The starting design is a helical minibinder of 86 residues that lies against the Fe2+ transport system protein FeoA of Salinibacter ruber, mainly through its third and fourth helices. Structures and outcomes alike are computed, so every statement about binding is a prediction from a modelled interface, not a measurement.

Target sequence: MDCSSTSTAPITTFADGEEVRIRRIGVRGRDAHRLRDHGLHKGCEVCVRARADTCVLDLDTCAFSVQPEIAAQILASPVSDLRRLPDLAPGQCGTIRRYDTDAPPRRLLEMGLVPGTTVQFVRRAPLGDPFYLKSRGQALAIRTHHARLIYVHAA

Starting binder: EEEEEEDDEDDRRFLRLFFRLVRAFLRERGFSDATARAIERLVRRAESSSSDEERTRIIYRILIRLNGRWVGPFNDLLRRRREAEQ

Computed backbone of the complex, before any changes:
């Protein structure tokens, strides 16, 4: 049992595209009011978009930029323990939670490999590529570098 | 690795179907007004965008908001509609 999955950390430490739950907002003054006006509060779920000089928080109702020094005062924890699709064992199922990019290859989305979809890792070809999956009764094959973009919650 | 989109026609066909289904899905399911408005704003932004990358980013954000109990039914609807267009 891995207890580290409940760690709380500044939102600046999470990967681009990671879904987190806000645990504490240590921001004060006008910045705190601005965050509340956008709907940011303890308990909300946000998708973090890391940028070179800002952090974009994507809520249900809006997306807004936060300077890194402000973002560092906002503490969050992962919504779920995520692993990359290739980290599943053959036969293991996982539910897609997010991509390691904010613009996944369109063809993967068209194949139905979207957040909330359950996939079964069938096998990897002998040379390591492609990955064979099953989703909702359909057999799919994708390249390893595409599979690495997909975060799943293992069943 | 060439990840350029193939035919603009196929891409446009997918986008039209996707957004049509998103709107239909919002009407038929019990999303909160706030969630439905946020998704509708994303659809409008994607429809008016000239950037393929921005449109893809928006599609992904919509799918994240459908996450959980709705994405399965949505994928089933999308698959059935695409088959019907064959």
């Amino acid at each position: 049992m891995d207890c580290s999955s409940t760690s709380t950390a500044p939102i600046t430490t999470f990967a681009d595209g990671e879904e987190v739950r806000i645990r504490r907002i240590g921001v004060r003054g006008r910045d705190a009011h601005r965050l509340r006006d956008h709907g940011l509060h303890k308990g909300c779920e946000v998708c973090v978009r890391a940028r070179a000089d800002t952090c974009v928080l994507d809520l249900d109702t809006c997306a807004f930029s936060v300077q890194p020094e402000i973002a560092a005062q906002i503490l969050a924890s992962p919504v779920s323990d995520l692993r990359r699709l290739p980290d599943l064992a053959p036969g293991q199922c996982g539910t897609i939670r997010r991509y390691d990019t904010d613009a996944p290859p369109r063809r993967l989305l068209e194949m139905g490999l979207v957040p909330g979809t359950t996939v079964q890792f069938v096998r990897r070809a002998p040379l390591g590529d492609p990955f064979y999956l099953k989703s909702r009764g359909q057999a799919l094959a994708i390249r390893t570098h595409h599979a690495r973009l997909i975060y799943v919650h293992a069943a | 690795e060439e990840e350029e989109e193939e035919d603009d026609e196929d891409d446009r066909r997918f986008l039209r179907l996707f957004f049509r289904l998103v709107r239909a899905f919002l009407r038929e399911r019990g999303f909160s007004d706030a969630t439905a408005r946020a998704i509708e704003r994303l659809v409008r932004r994607a429809e008016s965008s000239s950037s393929d990358e921005e449109r893809t980013r928006i599609i992904y954000r919509i799918l994240i908001r459908l996450n959980g109990r709705w994405v399965g039914p949505f994928n089933d609807l999308l698959r059935r509609r695409r088959e019907a267009e064959q």

On helix 3, Tyr60 nestles among the target's Tyr99, Asp102, Pro104 and Pro115, and Leu63 rests on target Leu109 and Val114. Salt bridges join binder Asp11 and Asp52 to target Arg106, binder Arg57 to target Asp102, and binder Asp76 to target Arg136. This design is the first baseline, and each candidate is made from, and compared with, the baseline of the moment. Mutated residues always belong to the binder.

The first candidate combines Asp10 to Arg, Thr35 to Asn and Arg79 to Glu, and the modelled interface improves. Position 10 makes no lasting contact in either form, and position 35 gives up only a faint one with target Asp60. On helix 4, Arg79 grazed the target's Arg136 and Gln138, whereas Glu79 grazes only Gln138. Removing a positive charge beside an arginine plausibly helps, though no mutation is tested alone. All three enter the baseline.

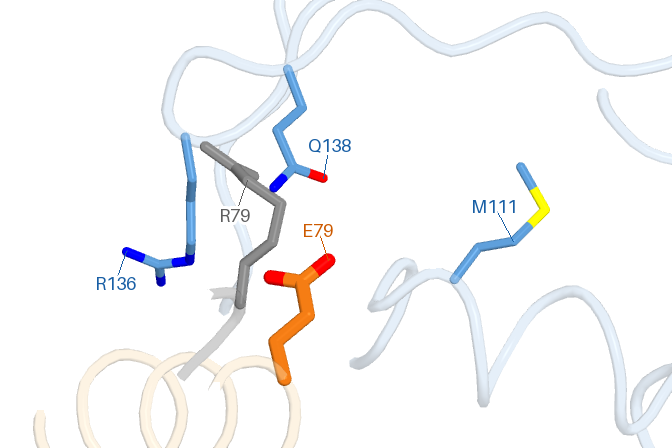
Arg79 to Glu near target Met111, Arg136 and Gln138, with the old side chain gray, the new one orange and target residues blue. Here and below, any dashes link polar atoms that lie close in one sampled model; the text counts only contacts that most of the models share.

Glu40 to Leu, Ile59 to Arg and Leu63 to Tyr together rank far worse, and no reliable binding mode emerges. Glu40 was outside the interface, but Ile59 lay against target Arg106, where another arginine would face a like charge. Tyr63 would bring a hydroxyl to the nonpolar Leu109 and Val114 of the target. Either could be responsible, and the baseline stands.

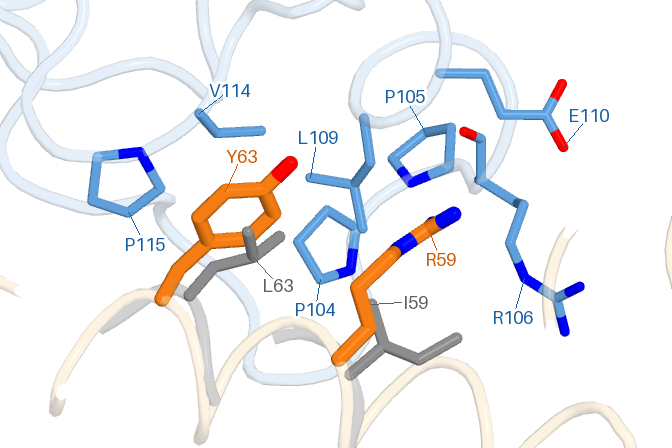
Leu63 to Tyr and Ile59 to Arg, overlaid on the baseline pose near target Arg106, Leu109 and Val114.

The set Phe14 to Gln, Ile64 to Leu and Asp76 to Ile is predicted to be tolerated. Leu64 covers target Pro115 as isoleucine did. Gln14 gives up the ring's contact with target Arg106 and Glu110, and Ile76 forfeits the salt bridge to target Arg136, so neither interaction appears essential here. With no gain, the set is not kept.

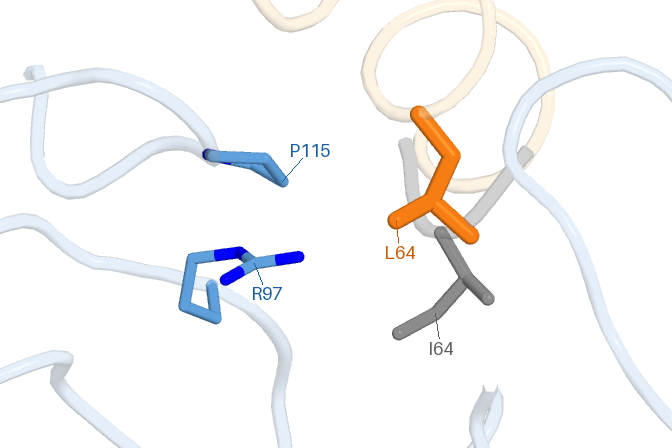
Ile64 to Leu beside target Arg97 and Pro115.

With Phe14 to Ile, Leu63 to Val and Val71 to Thr, the modelled interface deteriorates sharply and the binder has no dependable placement. The shorter Val63 may fail to reach the target's Leu109 and Val114, while Thr71 adds a polar group where valine met target Gly116. Lost contact at position 14 is a weak explanation, since glutamine was accepted there. The candidate is discarded.

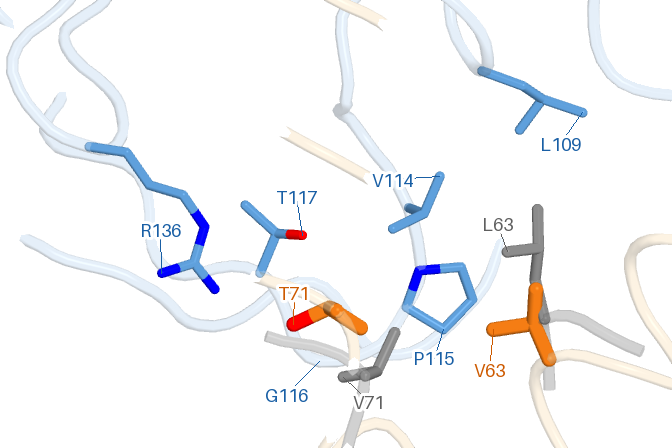
Val71 to Thr and Leu63 to Val on the baseline pose, with target Leu109, Val114 and Gly116.

Changing Arg57 to Tyr, Gly72 to Asp and Glu83 to Asn is predicted to impair binding severely, leaving the pose uncertain. Arg57 both leaned on target Asp102 and paired with its charge, which tyrosine cannot do. Asp72 also adds a side chain where glycine just brushed target Arg136, while Glu83 had no regular partner. The lost salt bridge is a reasonable suspect, and the baseline is retained.

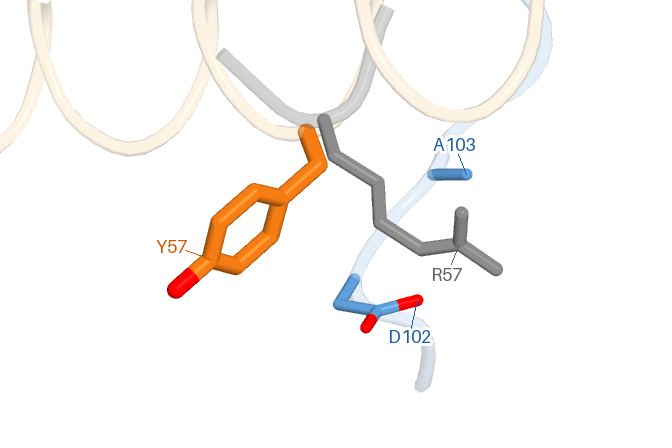
Arg57 to Tyr, superimposed on the baseline pose by target Asp102 and Ala103.

A candidate carrying Asp11 to Tyr, Phe14 to Ile and Glu83 to Met ranks far worse, with no trustworthy model of the complex. Asp11 sat near the like charge of target Glu110, so removing it might have seemed helpful, and Phe14 rested on target Arg106 and Glu110. Ile14 has now appeared in two such setbacks, but these contacts do not explain the size of the loss. Nothing is kept.

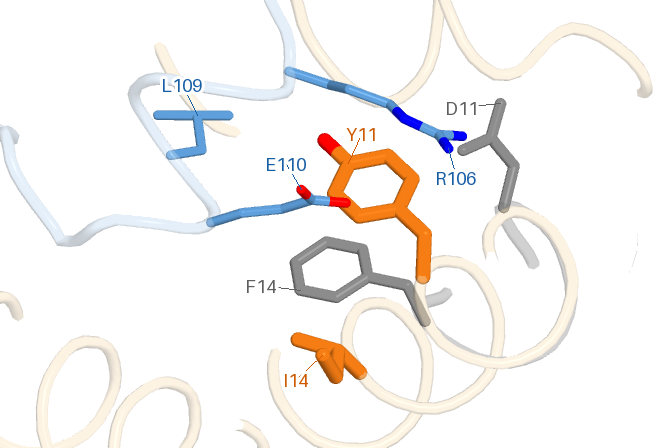
Asp11 to Tyr and Phe14 to Ile near target Arg106, Leu109 and Glu110.

After Arg82 to Lys and Glu83 to Lys, predicted affinity is essentially unchanged. Lys82 lacks the hydrogen bond that arginine gave to the backbone of target Glu110, and position 83 stays clear of the target. That bond at the end of helix 4 seems to matter little, and the baseline stays as it is.

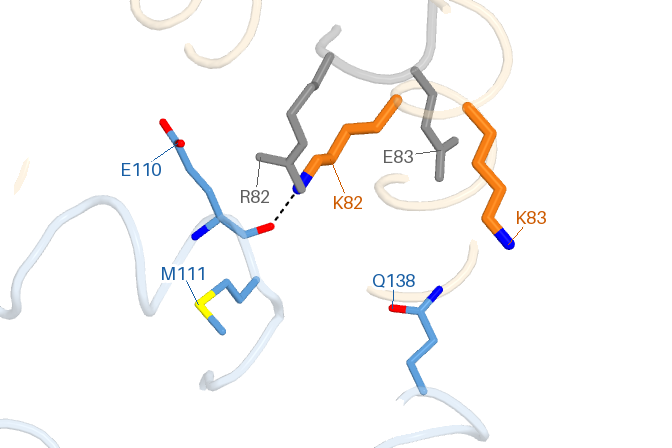
Arg82 to Lys and Glu83 to Lys, with target Glu110, Met111 and Gln138.

The pair Trp70 to Asp and Asn75 to Leu is predicted to be advantageous. Position 70 holds no stable contact before or after. Asn75 only skimmed the target's Gly112, Val114, Thr117 and Arg136, whereas Leu75 settles against Arg136, whose long side chain offers nonpolar surface as well as charge. Binder Glu79 now forms a salt bridge with that arginine, and binder Leu15 meets target Arg106. Closer packing at position 75 is the likelier cause, though it is not isolated. Both mutations join the baseline.

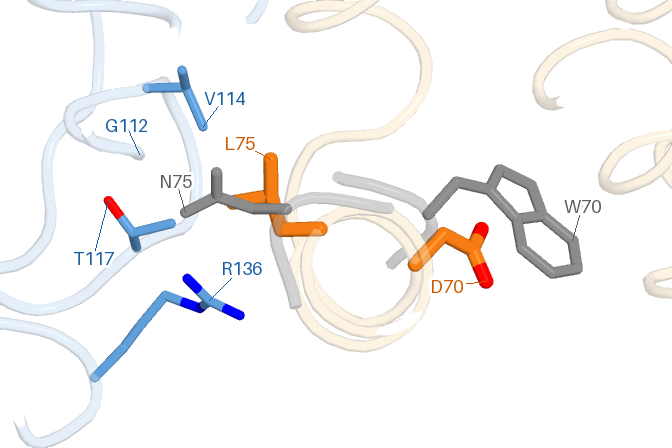
Asn75 to Leu and Trp70 to Asp, with target Gly112, Val114, Thr117 and Arg136.

When Asp52 to Asn is paired with Asn67 to Ile, predicted affinity decreases greatly. Asn52 keeps hydrogen bonds to target Arg106 but loses the charge pairing. In the loop after helix 3, Asn67 lay on target Pro115 and hydrogen-bonded to the backbone of target Gly116; isoleucine has no polar side chain for that bond and does neither. The binder shifts, and its Leu15 leaves target Arg106. Both losses may count, and the pair is dropped.

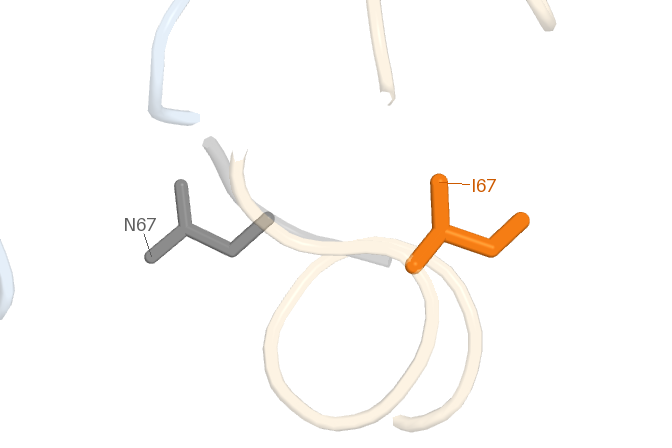
Asn67 to Ile, with the earlier binder overlaid on the new pose and no target residue near enough to draw.

Asn35 to Arg, Asn67 to Trp and Asp76 to Trp are predicted to be highly damaging as a group. Position 35 remains away from the target, and Trp67 loses the hold on target Pro115 and Gly116. In the shifted pose, neither Trp76 nor binder Glu79 bridges to target Arg136, and binder Leu15 disengages, although binder Val71 gains target Val114. Because the Asp76 bridge was dispensable earlier, suspicion falls more on position 67. The baseline holds.

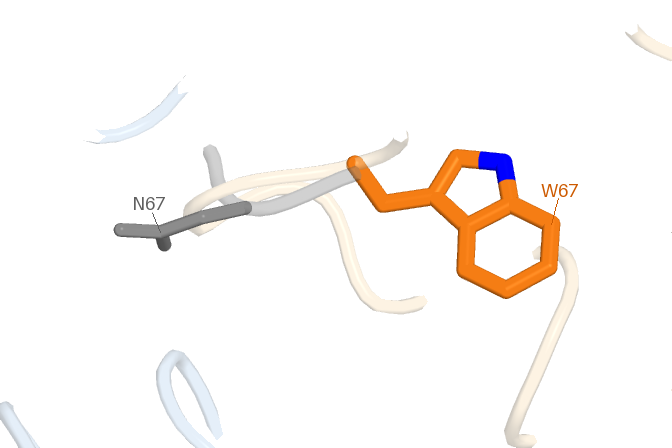
Asn67 to Trp, with the earlier binder superimposed on the new pose and no target residue within drawing range.

For Thr56 to Asn, Ile64 to Arg and Leu75 to Glu, the ranking is far worse. Asn56 keeps threonine's hydrogen bond and packing with target Arg106, though not its contact with target Ala103. Arg64 leaves target Pro115 for a salt bridge with target Asp60, and Glu75 trades packing on target Arg136 for a salt bridge. The binder moves, losing the Asn67 hydrogen bond and the Leu15 contact while its Ile59 gains target Arg106. New charge pairs apparently do not repay the lost fit, and the set is rejected.

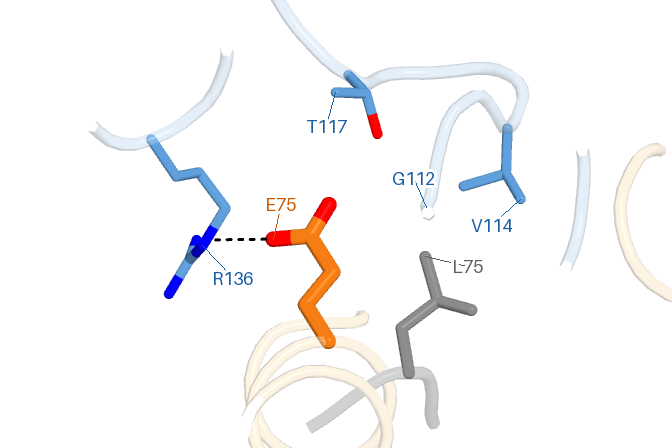
Leu75 to Glu among target Gly112, Val114, Thr117 and Arg136.

Introducing Tyr60 to His, Arg65 to Gln and Gly68 to Tyr makes the modelled interface deteriorate. The smaller His60 keeps much of tyrosine's packing but misses target Pro115, and its backbone partner changes from target Tyr99 to Asp102. Position 65 has no persistent contact in either form. Tyr68 reaches target Arg97 and Gly116, and binder Leu75 gains target Gly112, yet binder Asn67 and Leu15 both lose their holds. The added contacts seem not to replace those lost, so the baseline remains.

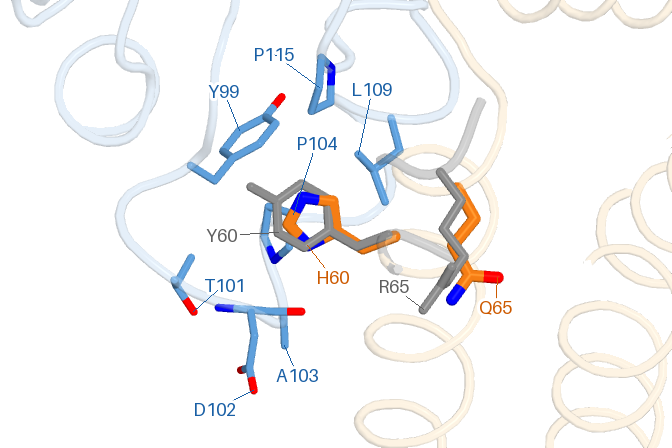
Tyr60 to His and Arg65 to Gln, with target Tyr99, Asp102, Pro104 and Pro115.

The combination of Phe14 to Tyr, Tyr60 to Pro and Asn67 to Asp ranks far worse and cannot be placed with confidence. Proline removes the ring that bonded to the backbone of target Tyr99, and it may distort helix 3. Unlike asparagine, Asp67 cannot donate a side-chain hydrogen bond to target Gly116. The effect of Tyr14, beside target Glu110, cannot be separated from these. None is adopted.

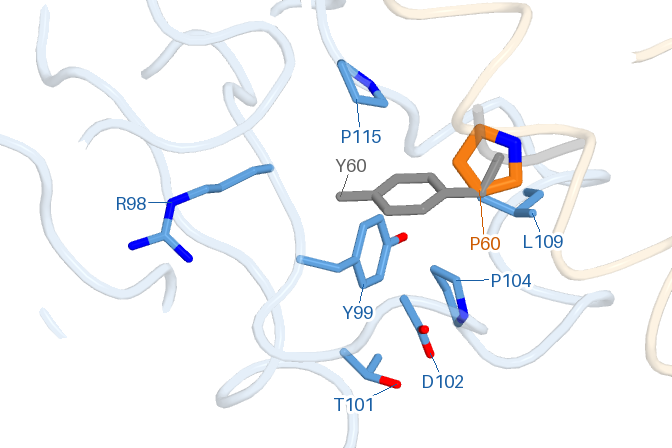
Tyr60 to Pro on the baseline pose, among target Tyr99, Asp102, Pro104 and Pro115.

Predicted affinity falls steeply under Tyr60 to Val, Leu63 to Ile and Arg82 to Val, with no convincing pose. Valine is probably too short to span the target's surface from Tyr99 to Pro115, and Ile63 branches close to the backbone, which may spoil the fit on target Leu109 and Val114. Arg82 had only a glancing contact with target Glu110, so helix 3 is the likelier source. The baseline is unchanged.

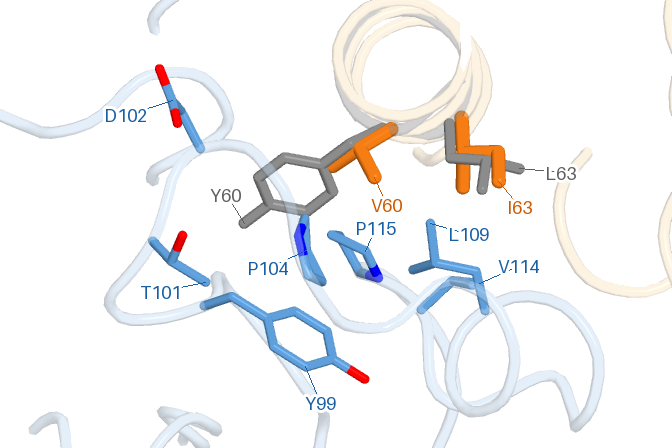
Tyr60 to Val and Leu63 to Ile, overlaid on the baseline pose near target Tyr99, Leu109, Val114 and Pro115.

Ile64 to Thr with Glu79 to Leu ranks about level with the baseline. Thr64 only brushes target Pro115, Leu79 gives up the salt bridge to target Arg136, and binder Leu15 slips off target Arg106. The result suggests that the earlier gain, if it came from position 79, owed more to removing arginine than to adding an acid. Neither mutation is carried forward.

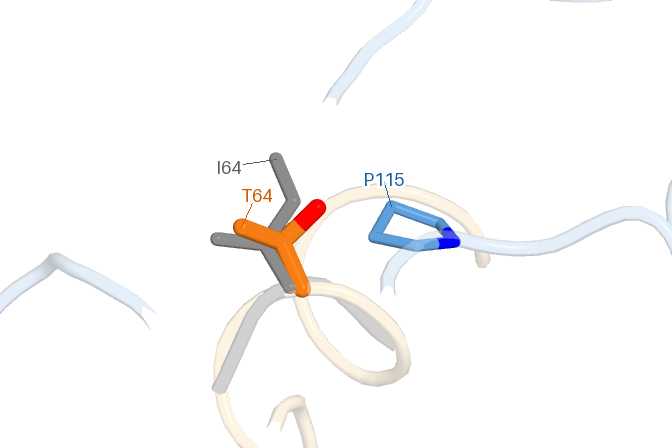
Ile64 to Thr beside target Pro115, with the earlier binder overlaid on the new pose.

Phe14 to Leu, Ile59 to Met and Leu66 to His are together predicted to impair binding strongly, and the binder's position becomes unreliable. Phe14 rested on target Glu110, Ile59 lightly touched target Arg106 and Leu109, and Leu66 had no settled partner. Such modest contacts do not account for the result; disturbed packing within the binder is one possibility. The candidate is set aside.

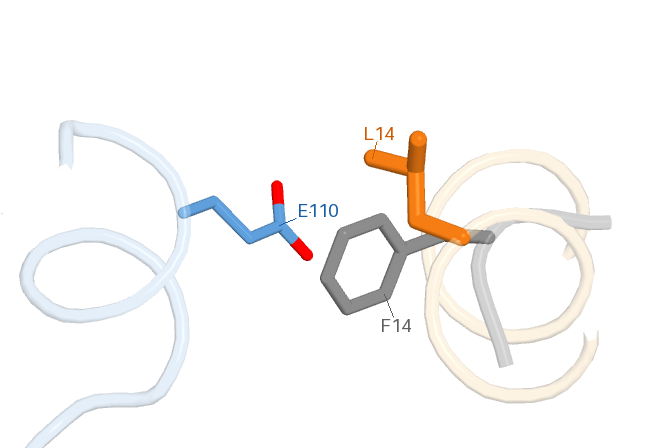
Phe14 to Leu on the baseline pose, next to target Glu110.

With Glu1 to Asn, Thr56 to Asn and Leu63 to Phe, the modelled interface improves greatly. Position 1 stays off the target, and Asn56 preserves threonine's contacts with target Ala103 and Arg106. Phe63 rests on target Val114, and as the pose adjusts, binder Ile59 takes over the packing on target Leu109. Binder Leu75 adds target Gly112, and binder Arg82 forms a salt bridge with target Glu110. A large ring without tyrosine's hydroxyl may seat helix 3 better, but the mutations are not tested separately. All three are carried forward.

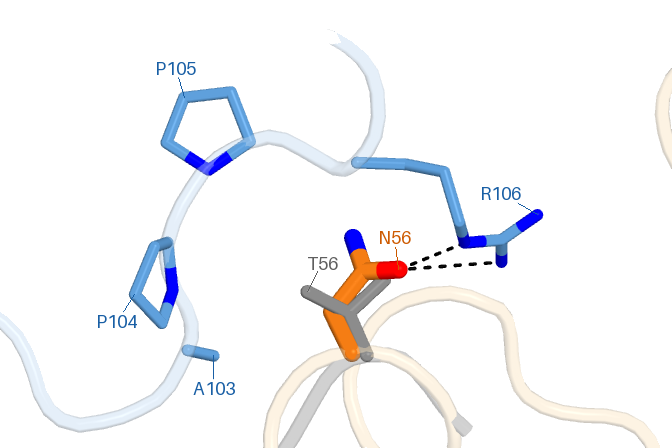
Thr56 to Asn near target Ala103 and Arg106, with the earlier binder superimposed on the new pose.

This candidate is the best overall, ranking far better than the start with a confidently predicted interface. It carries Asn1, Arg10, Asn35, Asn56, Phe63, Asp70, Leu75 and Glu79.

Final binder: NEEEEEDDERDRRFLRLFFRLVRAFLRERGFSDANARAIERLVRRAESSSSDEERNRIIYRIFIRLNGRDVGPFLDLLERRREAEQ

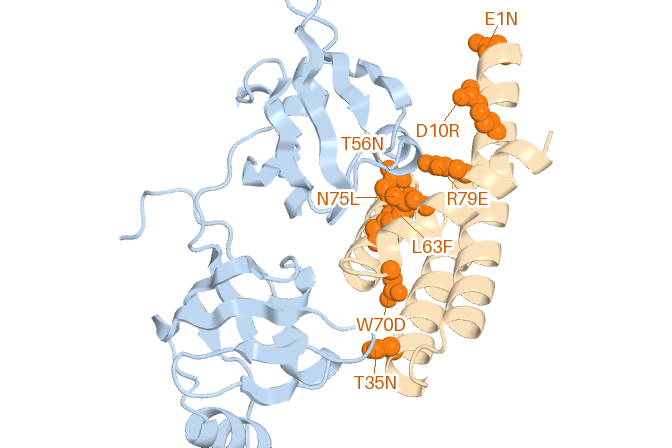
The whole final complex, with the target pale blue, the binder pale orange and side chains that differ from the start as orange spheres.

Against this target, the predictions favor an interface centered on helix 3 and the loop that follows it. Tyrosine at position 60 fills the surface between target Tyr99 and Pro115 while bonding to the backbone. Phenylalanine at 63, or leucine in earlier baselines, covers target Val114, with Ile59 on target Leu109 in the final design. Asparagine at 67 supplies the bond to the backbone of target Gly116, and every candidate that loses this bond ranks worse. Around this center, the models favor an acid at 52 and a small hydrogen-bonding residue at 56 for target Arg106, arginine at 57 for target Asp102, and leucine at 75 against target Arg136. The salt bridges from positions 76 and 79 each appear expendable.

The predictions argue against smaller residues at 60, against valine, isoleucine or tyrosine at 63, against replacing Asn67, and against arginine at 59 or 79, close to the target's own arginines. They also disfavor trading nonpolar contact at 64 and 75 for new charge pairs. Since the mutations always come in groups, these preferences remain inferences, best supported at binder positions 60, 63 and 67.